A phenylalanine lay amid the hydrophobic helical surface of the target, a colicin D immunity protein domain-containing protein from Gammaproteobacteria, and two helices of an 89-residue minibinder met over it.

Target sequence: MIIKGMAFEHFLDSLEELAYFDYELNKEKDTQFVYDFLQYVSFLIDQDEDIDEDEKEEIKERFEKYDFW

Starting binder: SNEEREEKELRSLEMVVALMKRLVAVQKRIVYERLSKKQISSLIREVTSIINSLKNLARENAEAEILVAMINQVIYIAERTLAVLKKRQ

Here is the predicted structure of the unmutated complex.
Amino acid sequence: MIIKGMAFEHFLDSLEELAYFDYELNKEKDTQFVYDFLQYVSFLIDQDEDIDEDEKEEIKERFEKYDFW
Amino acid sequence: SNEEREEKELRSLEMVVALMKRLVAVQKRIVYERLSKKQISSLIREVTSIINSLKNLARENAEAEILVAMINQVIYIAERTLAVLKKRQ
């Protein structure tokens, strides 16, 4: 288990911020990239056997809001 | 031990978060500020330093596959930021 507690919450917060500002500074405002990026990270997190299913679901819901389409 | 491995991974994740915050600070400056050529060069050096630190953390944690994959995603964003800076250089 490599992901737990406040460090992981801070990681998720920072990841969302990185994705948002990457969207803002790209020439064409590629919203599909932001969504795909966060979905891939959600997929990686889903592979972690030590994270309980309720927490995995919360992470998925957290990242679904970036579906701009 | 298992406890030692978990402590190393936690410390590494904390370092990744600190590097991510540094990268966000660079991104914010690109978005909100009018940057001189000198400032752009300084930010290129900062992002390069962040990338190198992230690569070192990935190497130090090579057996933690999910952590490495997450670090590689942060590197990917960092390299995109670097490309933006170099276009403006």

That residue, target F11, touched binder L13, V16, V17 and M20 from helix 1 and M70 from helix 3. Helix 1 continued across target L18, F21 and L25, while helix 3 covered target F33, F37, Y40 and L44. All structures and binding effects here were computed, and experiments would be needed to confirm them. Each trial modified the best design so far, called the incumbent.

## Trial 1: positions 9 and 20

E9->F and M20->R, both in helix 1, were predicted to weaken binding. F9 lost the contact with target I2. R20 hydrogen-bonded to target S14 but no longer reached L15, and holding a charge beside target F11 and L18 may have been costly. The starting design remained the incumbent.

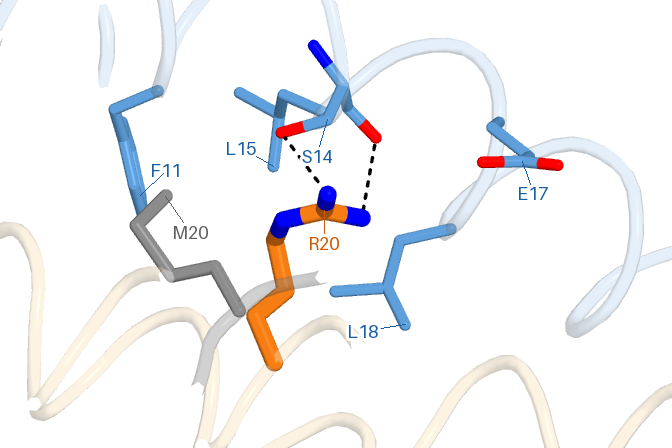
M20->R beside target F11, S14, L15 and L18, with the old side chain gray, the new one orange and the target residues blue. Only one of the repeated predictions is pictured each time, with dashes for its possible hydrogen bonds; a bond that most other predictions lack is treated as absent in the text.

## Trial 2: positions 73, 77 and 80

The helix 3 replacements Q73->Y, I77->D and R80->Q left predicted binding about the same. Y73 traded target Y40 and V41 for L15, F33 and V34. D77 brought its negative charge near target D22, and Q80 gave up the salt bridge to that residue. The new aromatic packing may have offset these costs, but nothing was kept.

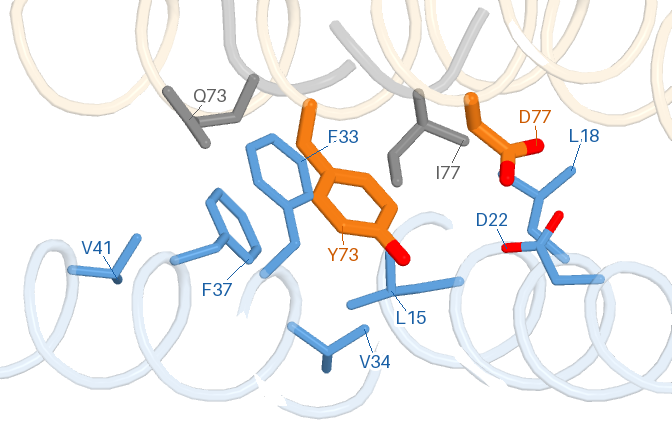
Q73->Y and I77->D with target L15, L18, D22, F33 and F37.

## Trial 3: positions 24 and 31

With V24->L and V31->W in helix 1, the design was predicted to bind more tightly. L24 retained valine's partners, target E17, L18 and F21. V31 had touched only target L25, whereas the broad tryptophan ring also reached F21, E24 and K27. Wider coverage plausibly helped, although binder K28 lost its salt bridge to target E17. Both replacements entered the incumbent.

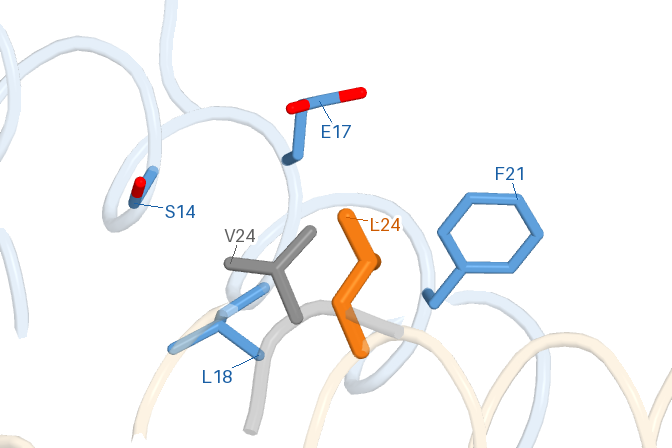
V24->L among target S14, E17, L18 and F21.

## Trial 4: positions 28, 67 and 80

K28->E, L67->I and R80->F were predicted to weaken binding greatly. In the incumbent, K28 rested on target F21, L67 touched target I2, and R80 formed salt bridges with target D22 and E28. The variant could not be placed reliably, so its contacts were unknown. Removing positive charges opposite an acidic surface was one possible cause. The set was discarded.

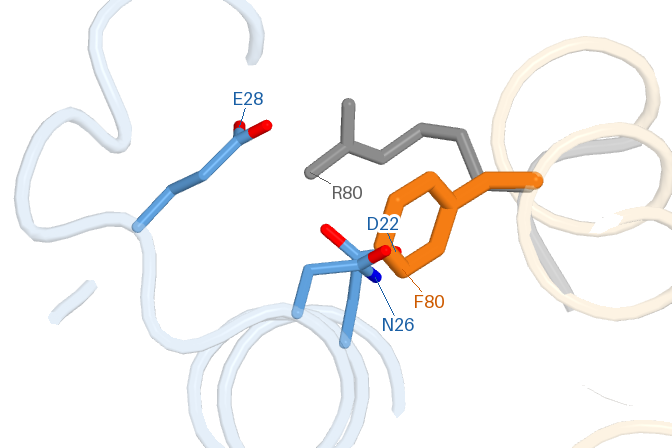
R80->F laid onto the earlier design's pose, near target D22, N26 and E28.

## Trial 5: positions 31, 67 and 80

W31->Q, L67->I and R80->N made little difference to predicted binding. Q31 kept target F21 and L25 but lost E24 and K27. I67 let go of target I2, which binder L10 picked up. N80 hydrogen-bonded to target D22, suggesting that a neutral polar group could stand in for arginine. The incumbent stayed.

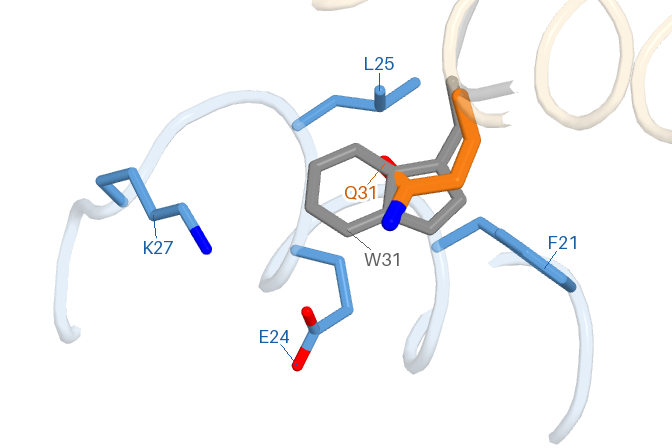
W31->Q facing target F21, E24, L25 and K27.

## Trial 6: positions 20, 24 and 80

A variant carrying M20->F, L24->K and R80->A was predicted to bind much more weakly and was dropped. F20 kept methionine's partners, K24 exchanged contact with target F21 for a salt bridge to E17, and A80 lost arginine's salt bridges. Binder L13 also came off target F11. The rigid ring at position 20 may have shifted helix 1, though no replacement could be blamed alone.

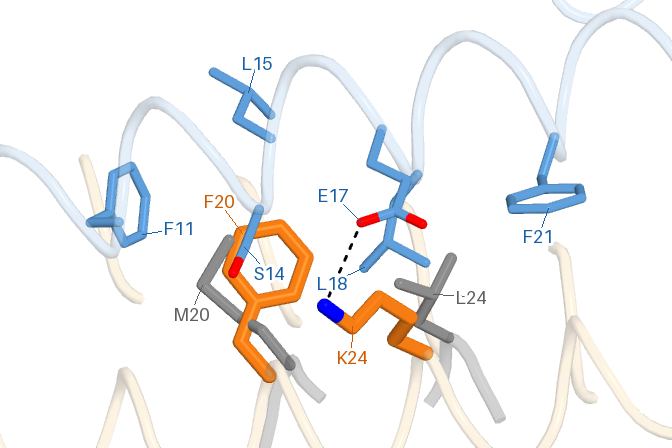
M20->F and L24->K against target F11, L15, E17, L18 and F21.

## Trial 7: positions 24, 31 and 73

Predicted binding held roughly steady with L24->I, W31->V and Q73->M. Back at valine, position 31 touched only target L25, while I24 added target S14 and M73 added target L15. Those gains may have compensated for the missing ring. None of the replacements was retained.

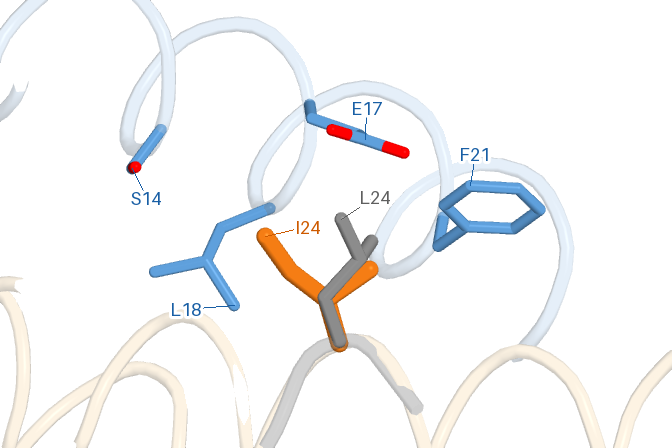
L24->I next to target S14, E17, L18 and F21.

## Trial 8: positions 24 and 32

L24->N and Y32->L were predicted neither to strengthen nor to weaken binding appreciably. N24 touched only target E17, and both positions lost target F21. Binder K28 regained its salt bridge to target E17, perhaps balancing the reduced hydrophobic cover from helix 1. The incumbent stood.

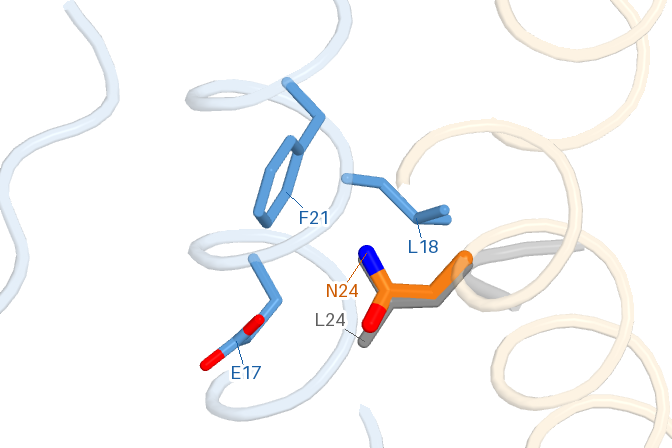
L24->N with target E17, L18 and F21.

## Trial 9: positions 21 and 24

With K21->T and L24->M, the design was predicted to bind about as tightly as the incumbent. K21 had only grazed target S14, so the shorter threonine had little to lose. M24 gained target S14 and lost F21 while staying on E17 and L18, apparently an even exchange. Neither was carried forward.

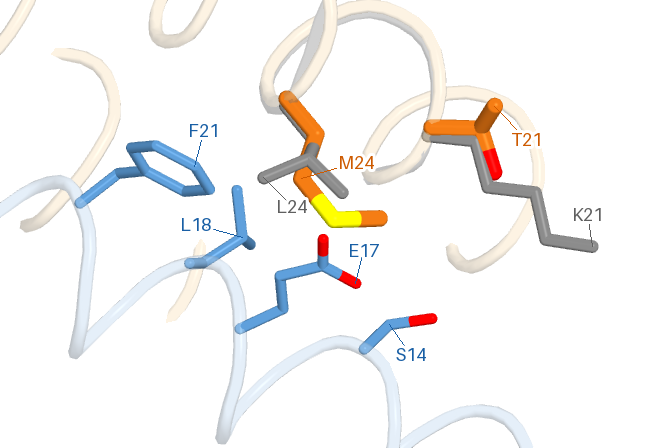
L24->M and K21->T near target S14, E17, L18 and F21.

## Trial 10: positions 6 and 9

E6->Q and E9->M, early in helix 1, scarcely altered predicted binding. Position 6 went from brushing target M1 to brushing both M1 and I2. M9 settled against target I2 as binder L13 lost that contact, so packing seemed merely redistributed. The incumbent was unchanged.

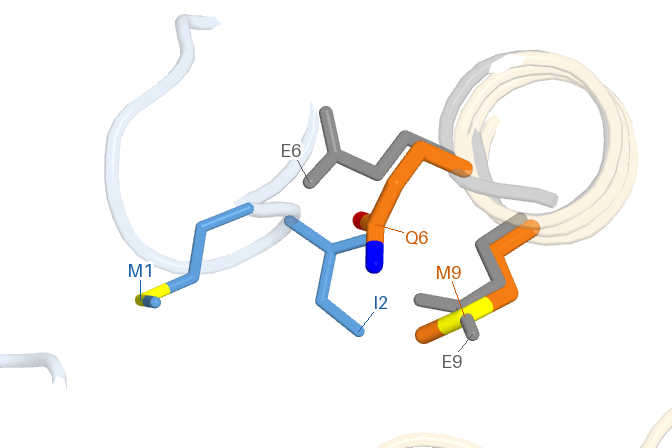
E6->Q and E9->M beside target M1 and I2.

## Trial 11: positions 20 and 77

M20->N and I77->N were predicted to leave binding much as it was, and were not adopted. N20 hydrogen-bonded to target S14 but lost F11 and L15. Where I77 had lain against target L18, D22 and F33, N77 only skimmed L15 and L18. Although binder K28 again paired with target E17, the contacts did not explain why so much lost packing was tolerated.

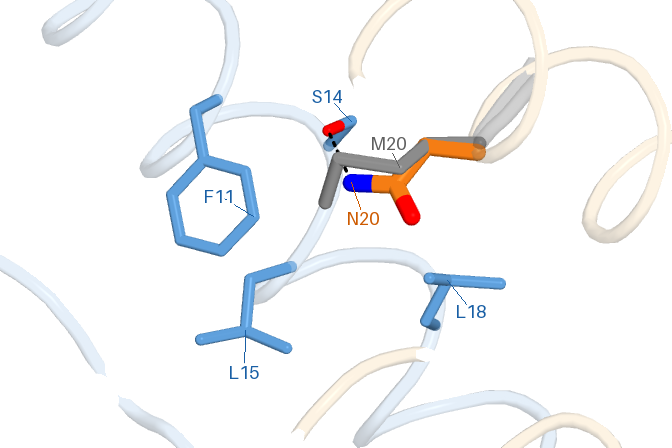
M20->N among target F11, S14, L15 and L18.

## Trial 12: positions 23, 24 and 30

The helix 1 replacements L23->G, L24->T and I30->L had no clear effect on predicted binding. G23 and T24 largely withdrew from target L18, while L30 stayed on target L25. Binder M20 and Q27 still covered target L18, which may have made the smaller residues acceptable. The incumbent remained.

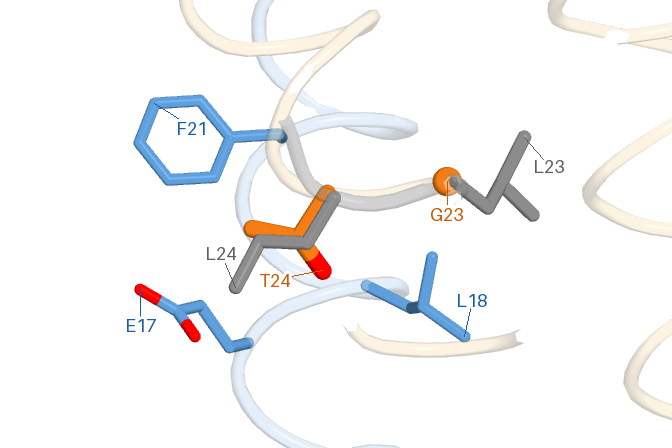
L24->T and L23->G opposite target E17, L18 and F21.

## Trial 13: positions 31 and 73

W31->R and Q73->V were predicted to strengthen binding. R31 lost target L25 and K27 but stayed against F21 and formed a salt bridge with E24. V73 kept glutamine's partners, target F33 and F37, while offering those rings a wholly nonpolar surface. Either the charge pairing or the hydrophobic match could have been responsible, and both replacements joined the incumbent.

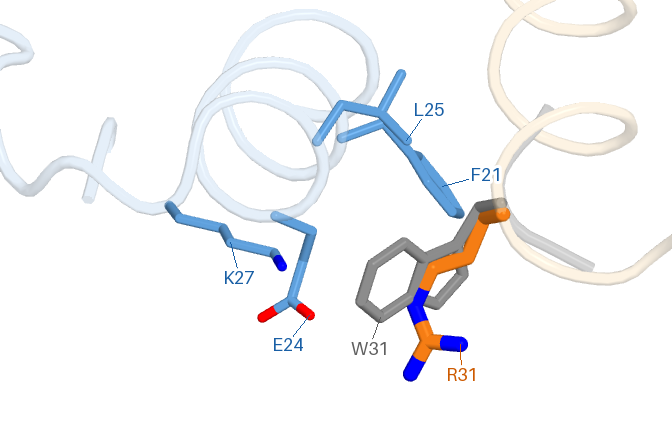
W31->R alongside target F21, E24, L25 and K27.

## Trial 14: positions 30, 65 and 76

After I30->M, E65->P and Y76->E, the design was predicted to bind more tightly and became the incumbent. M30 still touched target L25, E76 still touched target F33, and P65 loosened the contact with target L44. The gains appeared elsewhere: binder V73 reached target V34, and binder R80 met target F33 and hydrogen-bonded to the backbone of target D30. Helix 3 may therefore have seated better.

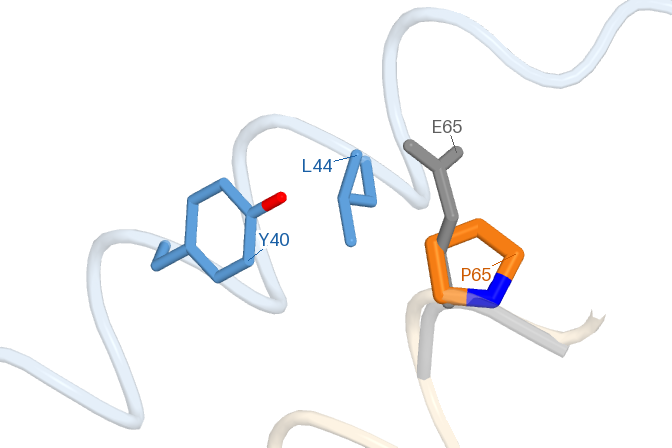
E65->P near target Y40 and L44.

## Trial 15: positions 13 and 24

L13->K and L24->K were predicted to weaken binding. K13 lost target F11, and K24 lost target L18 while forming a salt bridge with E17. Binder V17 also parted from target H10. The charged lysines probably suited this hydrophobic strip less well than the leucines, which stayed in the incumbent.

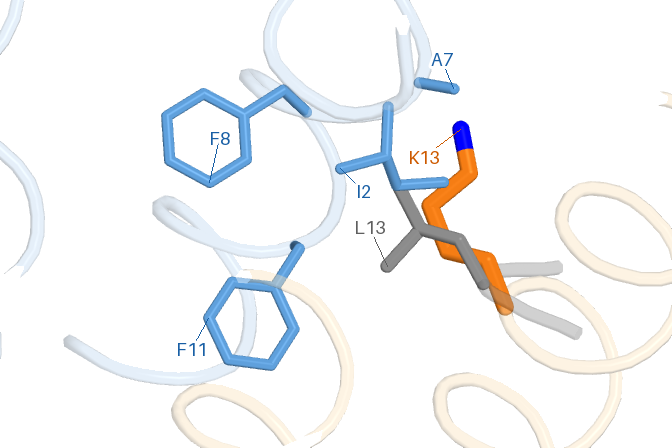
L13->K with target I2, A7, F8 and F11.

## Trial 16: positions 69 and 77

With A69->N and I77->K in helix 3, the design was predicted to bind more weakly. N69 kept target F37 and Y40. K77 left target L18 and F33 for salt bridges with D22 and D30, and binder E76 came close to the like-charged target D30. Since aspartate and asparagine had been tolerated at position 77, rearrangement around the long lysine seemed likelier than lost packing alone, though N69 could have contributed. Neither was kept.

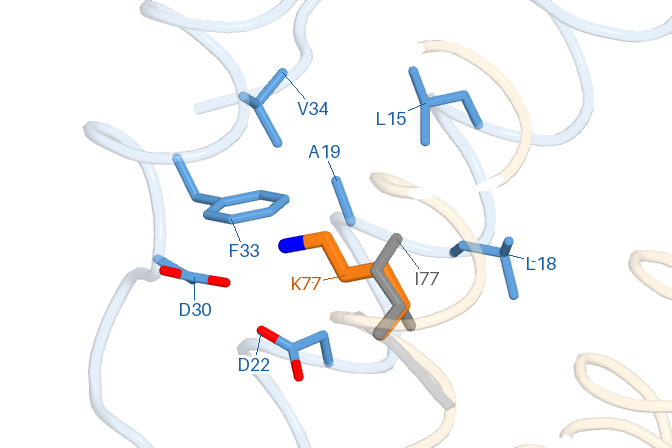
I77->K amid target L18, D22, D30 and F33.

## The resulting design

The best design came from trial 14 and was predicted to bind far more tightly than the start. It carried V24->L, I30->M, V31->R, E65->P, Q73->V and Y76->E.

Final binder: SNEEREEKELRSLEMVVALMKRLLAVQKRMRYERLSKKQISSLIREVTSIINSLKNLARENAEAPILVAMINVVIEIAERTLAVLKKRQ

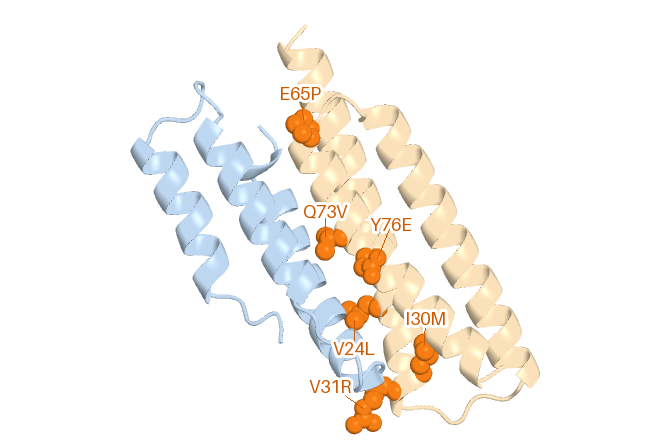
The whole final complex, with the target pale blue, the binder pale orange and the side chains that differ from the start as orange spheres.

## What the target wanted from a binder

The predictions favored a hydrophobic core with polar partners along its acidic border. On helix 1, nonpolar L13, V16, V17 and M20 covered target F11, L24 spanned target L18 and F21, and Q27 hydrogen-bonded to the backbone of target L18. On helix 3, M70 and V74 also met target F11, while aliphatic V73 and I77 lay against target F33. At the border, R31 and R80 each combined packing against an aromatic ring with a salt bridge, to target E24 and D22 respectively. Neutral amides were tolerated at both positions, as were small polar residues at binder positions 20, 24 and 77.

The predictions disfavored combinations containing lysine at binder position 13, 24 or 77, arginine or phenylalanine at 20, or alanine or phenylalanine at 80. These replacements were never tried alone, so each warning remained tentative, but designs that gained a salt bridge by giving up core packing to a lysine were consistently predicted to bind more weakly.